Designing a minibinder for a DUF2358 domain protein

The binder covers a largely hydrophobic surface on its target, a DUF2358 domain-containing protein from Cyanophyceae. Helices rich in aromatic and aliphatic side chains form much of this surface, with neighboring strands and loops supplying the rest.

Target sequence: MAAQFSRSQVIEILRQDLPTLFEREISYDIYTPEITFTDPLSTFRGKCSYRLIFWALRFHGRLFFTQIAFEVHDILEERDRTLRVNWTVRGTLRLPWRPKLLFNGDSQYHLNADGLIEAHRDTWDRPPIEILKQFFSTSPAPASPPKPASLNGEN

The starting design is a helical minibinder of 88 residues: DDDDDDDKEEAVIKLLAMMLFFRVILQYLMKKLDDDDDDDDDEEALEELFEAIKKMASKFGLDDKFVFKKFAYYYGFFLKIKEEEKEQ

In silico complex, binder last:
Amino acid sequence: MAAQFSRSQVIEILRQDLPTLFEREISYDIYTPEITFTDPLSTFRGKCSYRLIFWALRFHGRLFFTQIAFEVHDILEERDRTLRVNWTVRGTLRLPWRPKLLFNGDSQYHLNADGLIEAHRDTWDRPPIEILKQFFSTSPAPASPPKPASLNGEN
Amino acid sequence: DDDDDDDKEEAVIKLLAMMLFFRVILQYLMKKLDDDDDDDDDEEALEELFEAIKKMASKFGLDDKFVFKKFAYYYGFFLKIKEEEKEQ
């Protein structure tokens, strides 16, 4: 068989996993053992590290937030075996003035010939320092609204 | 109102210090998982890392008992991942 998972199977698994990533384990069978993850702060490699990262997201979510959510807007197929997920993180920090966390981002997933995700890259709609400034406010930052990624041009 | 800003800064600094300490723990554990040259015999190194983190946390006025409890959750899940890897 040419691929272990079809593109649509991977998309459906992501649609099921990502909205609850702060609450439940994702399905790791669609990722290679050598999965590489990159975001604006770090890069790491390996499925064991990937599992630890998502466990840590759940742990930190409960520890630092009274409410946190990962809102998936689209999952788009792109050229070269790439999927793009557009999302928003929204939450309330455990501080007395209840600051709101709000920022958008996208995740690019690159699949290998067997249909498994081998690379995962996150991009945020603002630099980390702008996100940190939200900790001091009683209202969400006047952020750009969530952008649909339906425009396949340059973003 | 102006005194609120000083209290907010102190609270945010303590929260960020906790986030930083847990990020350091996370990065250390990810490196140990990625290197694959540490077949569970580095428990002493993890204890040394925890003691260093505790010492730093006290400099920021963070509760050592709280930090220890949260580190133990990280370590417990790390051991779970390594144990599952051996059973493959």

All structures and outcomes here are computed, so each change in binding is a prediction rather than a measurement. Each step mutates the parent, meaning the best design so far, and mutations always refer to the binder.

Step 1. Problem: R23, in the binder's first helix, hydrogen-bonds to target S42. What does R23Y do? Solution: Predicted affinity rises, and the variant becomes the parent. The tyrosine only grazes target L41 and S42, while binder F22 loses contact with target F64, so the contacts do not explain the gain.

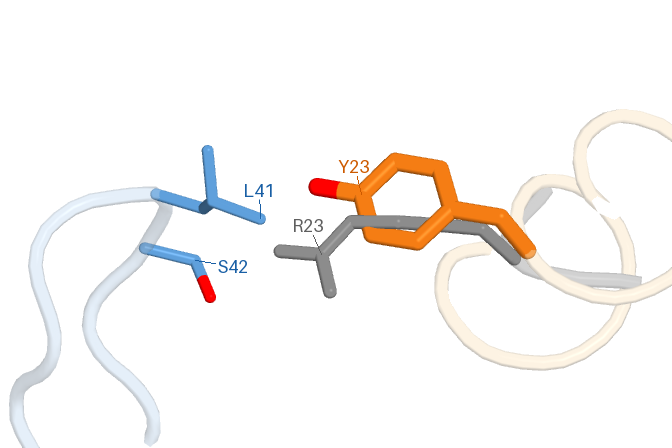
R23Y beside target L41 and S42, with the old side chain gray, the new one orange and the target's residues blue. Only one of the repeated predictions is pictured each time, with dashes for its possible hydrogen bonds; only those that persist from model to model count as bonds in the text.

Step 2. Problem: Binder L15, in the first helix, lies against target F64, L95 and F135, and binder Y73, in the third, against target W55 and F59. How do L15M and Y73K fare together? Solution: The pair is expected to help and is carried forward. Both new residues keep the old partners, and M15 also reaches target R94. Flexible methionine may fit this patch better, while lysine's hydrocarbon stem can still rest on aromatic rings, but neither mutation can be credited alone.

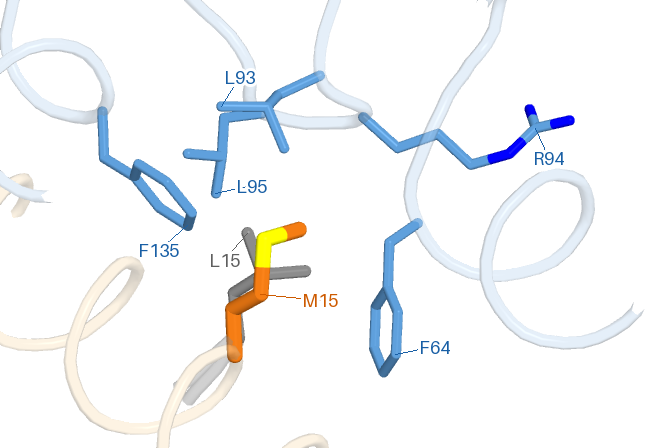
L15M among target F64, L93, R94, L95 and F135.

Step 3. Problem: Binder L29, in the first helix, just brushes target L52. Binder Y74, in the third, contacts target W55, A56 and F59 and hydrogen-bonds to H60. What follows from L29F with Y74H? Solution: Predicted affinity falls steeply, and the parent stays. The variant cannot be placed reliably on the target, so its contacts are unknown. Histidine may be too short and polar to replace tyrosine, although the added bulk at position 29 could also be responsible.

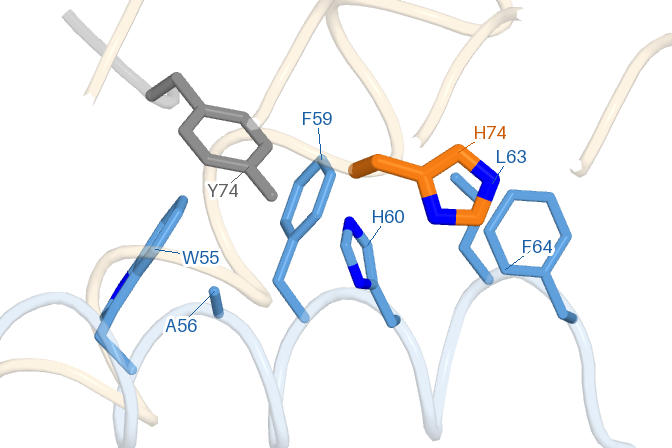
Y74H overlaid on the parent's pose, near target W55, A56, F59 and H60.

Step 4. Problem: Binder K73 rests against target W55 and F59. How does K73F, which offers them an aromatic neighbor, compare? Solution: It is predicted to be deleterious and is dropped. Phenylalanine touches the same residues and finds no new partner. This position may be exposed enough to prefer a polar side chain, though the contacts alone do not show why.

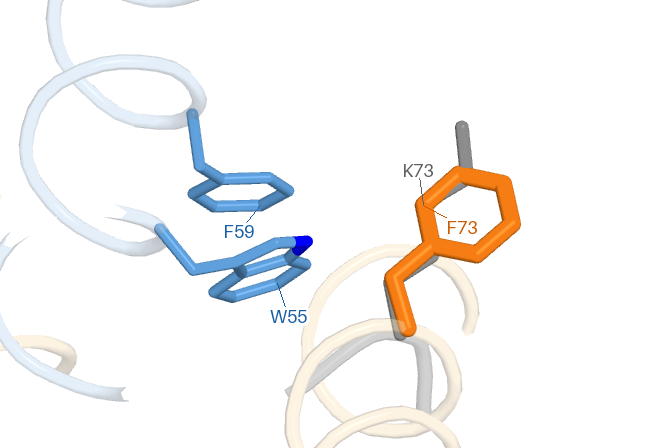
K73F next to target W55 and F59.

Step 5. Problem: In the binder's first helix, Y23 skims target L41 and S42, and M30 sits against target F44, S49 and I53. What happens with the reversion Y23R plus M30S? Solution: The combination is predicted to be beneficial and becomes the parent. R23 forms a salt bridge with target D39, touches L41 and hydrogen-bonds to S42. S30 stays against target F44 and adds a side-chain hydrogen bond to S49 alongside a backbone one. Binder L26 now reaches target F44 and I53, perhaps using room that methionine leaves. Since arginine trails tyrosine in step 1, its value may depend on its neighbors.

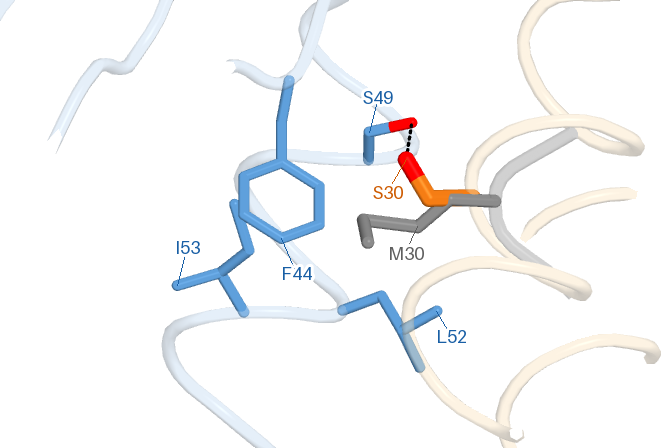
M30S with target F44, S49, L52 and I53.

Step 6. Problem: Binder M15 contacts target F64, R94, L95 and F135, and binder E85, late in the third helix, touches target C48. What is the effect of M15E with E85L? Solution: The pair is expected to hurt badly and is discarded. No dependable model of the complex emerges. Burying a carboxylate in a mostly hydrophobic patch is a likely cost, but E85L may contribute.

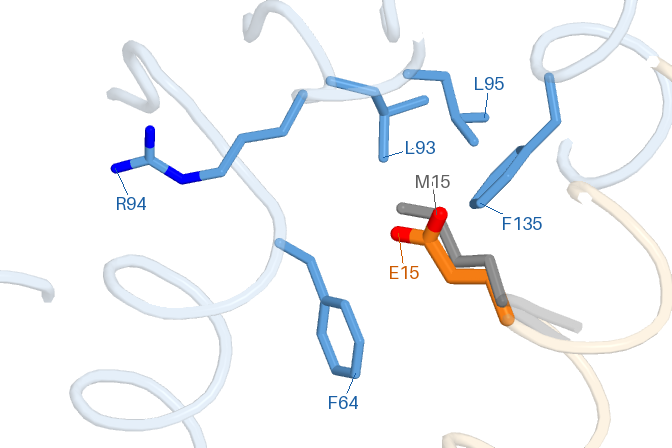
M15E amid target F64, R94, L95 and F135.

Step 7. Problem: Binder L33, toward the end of the first helix, meets target C48 and L52. How does L33W perform? Solution: Predicted affinity falls sharply, so leucine stays. Tryptophan retains only C48. Binder S30 loses its backbone hydrogen bond to target S49, and binder M15 and L26 part from target R94 and A56, respectively. These scattered losses suggest that the large ring shifts the whole helix.

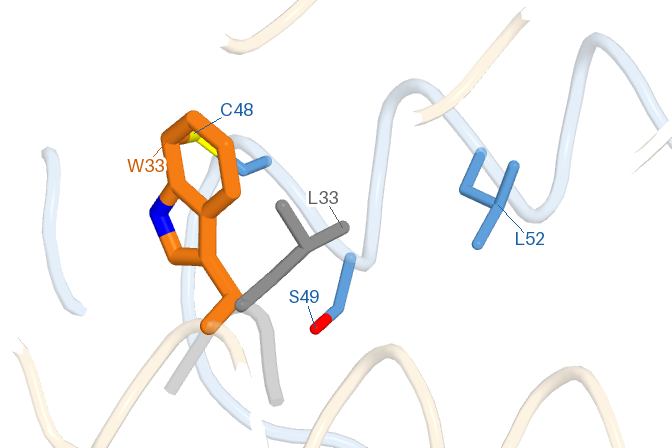
L33W beside target C48, S49 and L52.

Step 8. Problem: Binder L29 makes only glancing contact with target L52, while binder F77, in the third helix, leans on target L52 and W55. What do L29R and F77L do together? Solution: They are predicted to be strongly deleterious, and the parent is unchanged. The binding geometry is too uncertain to read. A new charge near a hydrophobic surface and altered packing at position 77 are both possible causes.

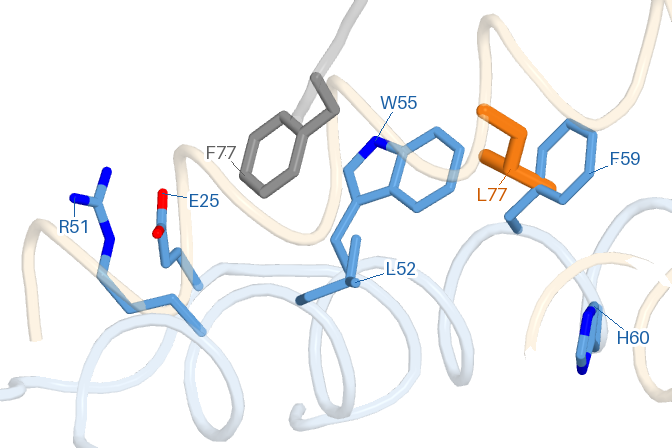
F77L superimposed on the parent's pose, with target R51, L52 and W55.

Step 9. Problem: Binder Y74 lies against target W55, A56 and F59 and hydrogen-bonds to H60, and binder F77 covers target L52 and W55. What comes of Y74H with F77A? Solution: Predicted binding is far weaker, and the variant is set aside. It has no trustworthy placement on the target. Y74H also appears in step 3, which casts suspicion on the loss of tyrosine, although neither step isolates it.

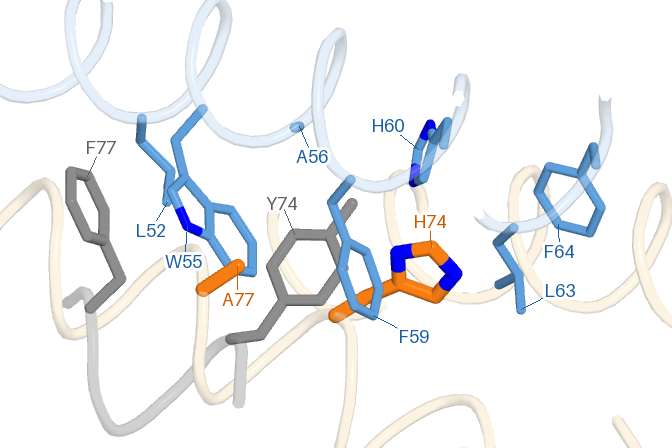
Y74H and F77A laid onto the parent's pose, near target L52, W55, F59 and H60.

Step 10. Problem: Binder M19, in the first helix, touches target F64 and F135, and binder F77 touches target L52 and W55. How does M19Y with F77L turn out? Solution: This pair is expected to hurt greatly and is not kept. The complex cannot be modelled with confidence. A rigid tyrosine with a polar tip may fit poorly where methionine can bend, but F77L, shared with step 8, is also a suspect.

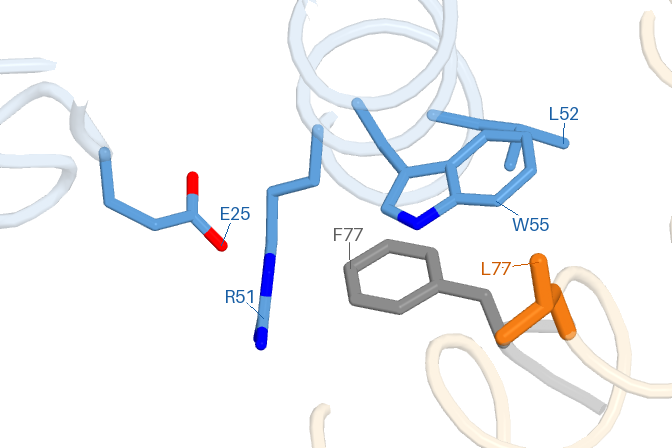
F77L with target E25, R51, L52 and W55.

Step 11. Problem: Binder R23 engages target D39, L41 and S42, and binder Y74 hydrogen-bonds to target H60 while contacting W55, A56 and F59. What results from R23L with Y74F? Solution: Predicted affinity falls a long way, leaving the parent in place. No reliable contacts are available, but neither new side chain can make the old polar bonds. Since step 1 shows that arginine can be replaced, the missing hydroxyl at position 74 is a plausible, unproven cause.

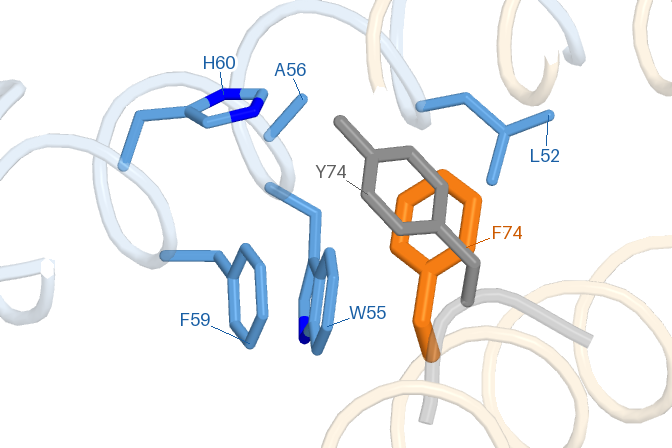
Y74F among target W55, A56, F59 and H60.

Step 12. Problem: Binder L33 contacts target C48 and L52, and binder I81, in the third helix, contacts both of these and target R51. How do L33Y and I81L compare with the parent? Solution: They are predicted to be highly deleterious and are dropped. L81 keeps the same partners, but Y33 loses L52. Binder S30 loses target F44 and the backbone hydrogen bond to S49, and binder M15 loses target R94, although binder L29 settles against L52. The resemblance to step 7 suggests that a large ring fits poorly at position 33.

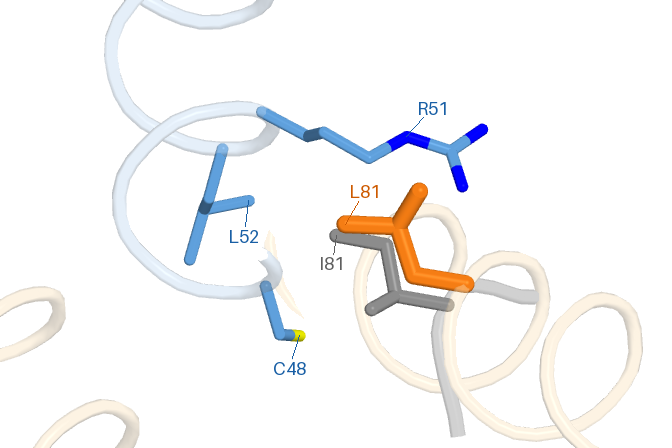
I81L beside target C48, R51 and L52.

Step 13. Problem: Binder R23 interacts with target D39, L41 and S42, while binder S30 touches target F44 and hydrogen-bonds to S49. What do R23Y and S30Y bring? Solution: A large fall in affinity is predicted, and the parent stands. Y23 hardly reaches L41 and S42. Y30 contacts target F44, R45 and S49 and hydrogen-bonds to the R45 backbone. Other contacts appear, including a salt bridge from binder D34 to R45, but binder L26 loses target I53 and A56, and binder L33 loses target L52. Bulk at position 30 may disrupt packing that matters more than the additions.

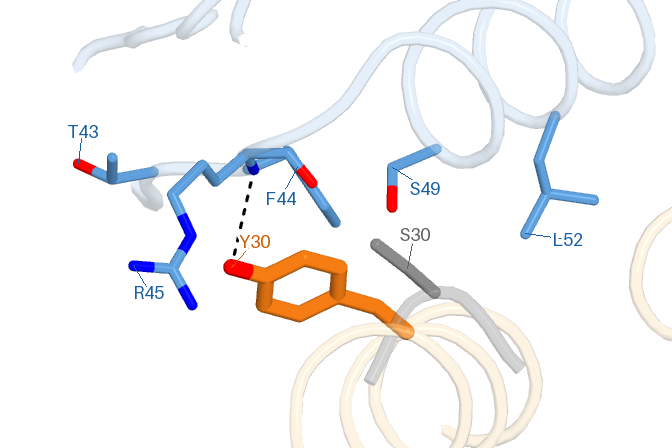
S30Y with target F44, R45, S49 and L52.

Step 14. Problem: Binder F22, in the first helix, lies by target H60, L63 and F64, and binder F66, in the third, touches L63. What is the effect of F22L with F66W? Solution: The pair is predicted to be roughly neutral, so the parent is retained. L22 contacts H60 and F64, W66 only brushes L63, and binder D34 gains contact with target R45. Leucine seems an adequate hydrophobic substitute, unless the mutations offset each other.

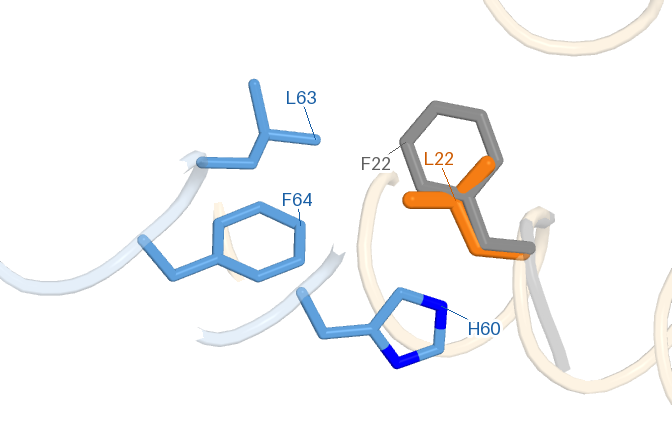
F22L near target H60, L63 and F64.

Step 15. Problem: Binder M19 nestles against target F64 and F135. What does M19L do? Solution: It is expected to hurt, and methionine stays. Leucine touches both rings, but binder M15 loses target R94. The longer, unbranched methionine probably adapts better to this space, which is also consistent with step 10.

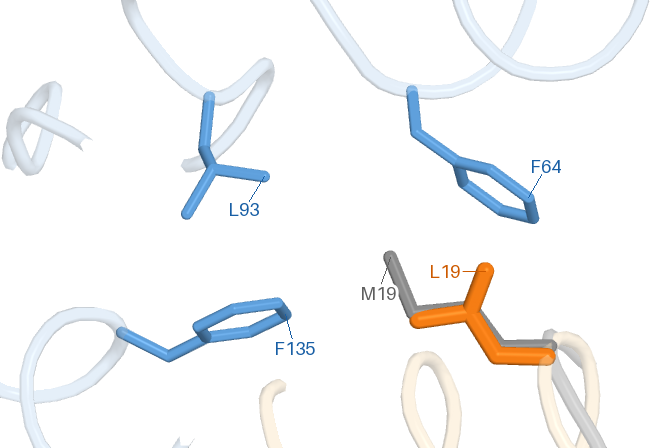
M19L with target F64, L93 and F135.

Step 16. Problem: Binder F22 adjoins target H60, L63 and F64, and binder K70, in the third helix, runs along target F59 and L63. How do F22K and K70V fare? Solution: Predicted affinity drops heavily, and both are rejected. K22 keeps only H60, V70 keeps only F59, and binder E85 loses target C48. A charge at position 22 and a shorter chain at position 70 may each leave the hydrophobic surface around L63 poorly covered.

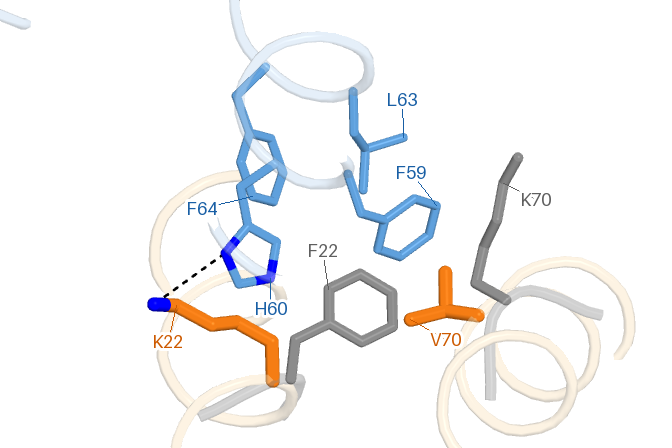
F22K and K70V beside target F59, H60, L63 and F64.

Step 17. Problem: Binder K73 contacts target W55 and F59, and binder F77 contacts target L52 and W55. What happens with K73E and F77A? Solution: The pair is predicted to be beneficial and is kept. E73 touches only F59, and A77 only W55. Binder F22 loses target H60, and binder S30 loses its side-chain hydrogen bond to target S49. These thinner contacts do not explain the gain, and the mutations' effects cannot be separated. Alanine is evidently tolerated here, which points further toward Y74H as the difficulty in step 9.

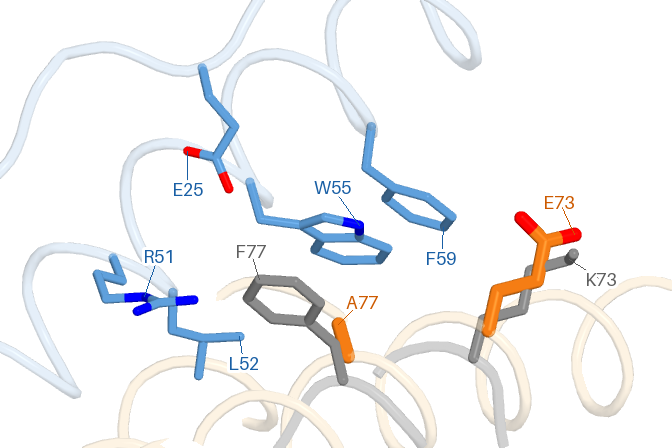
F77A and K73E with target R51, L52, W55 and F59.

The design from step 17 is the best overall. It carries L15M, M30S, Y73E and F77A relative to the start, has a confidently modelled interface and is predicted to bind far better.

Final sequence: DDDDDDDKEEAVIKMLAMMLFFRVILQYLSKKLDDDDDDDDDEEALEELFEAIKKMASKFGLDDKFVFKKFAEYYGAFLKIKEEEKEQ

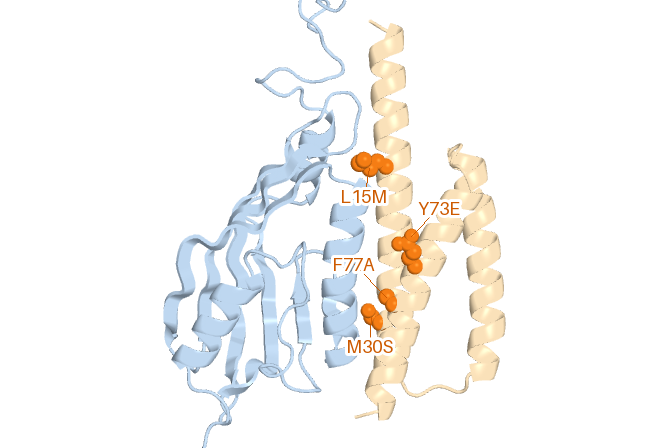
The whole final complex, with the target pale blue, the binder pale orange and side chains that differ from the start as orange spheres.

The predictions favor a binder whose first helix presents a closely fitted hydrophobic face. Binder K8, A11 and V12 cover target W97, while flexible methionines at positions 15 and 19 meet target F64 and F135. Position 22 appears to need a hydrophobic residue, and leucines at 26 and 33 cover the area around target L52. A small serine at 30 works well alongside R23, which pairs with target D39 and S42.

On the third helix, the predictions favor tyrosine at 74, with its ring against target W55 and F59 and its hydroxyl bonded to H60. Binder I81 and E84 engage target R51, position 73 suits a long polar side chain of either charge, and alanine serves at 77 alongside E73. The clearest things to avoid in the binder are tryptophan at 33, leucine at 19 and phenylalanine at 73. Paired mutations also argue, less directly, against charge at 15 or 22, tyrosine at 30 or 33, leucine at 77 and replacing Y74.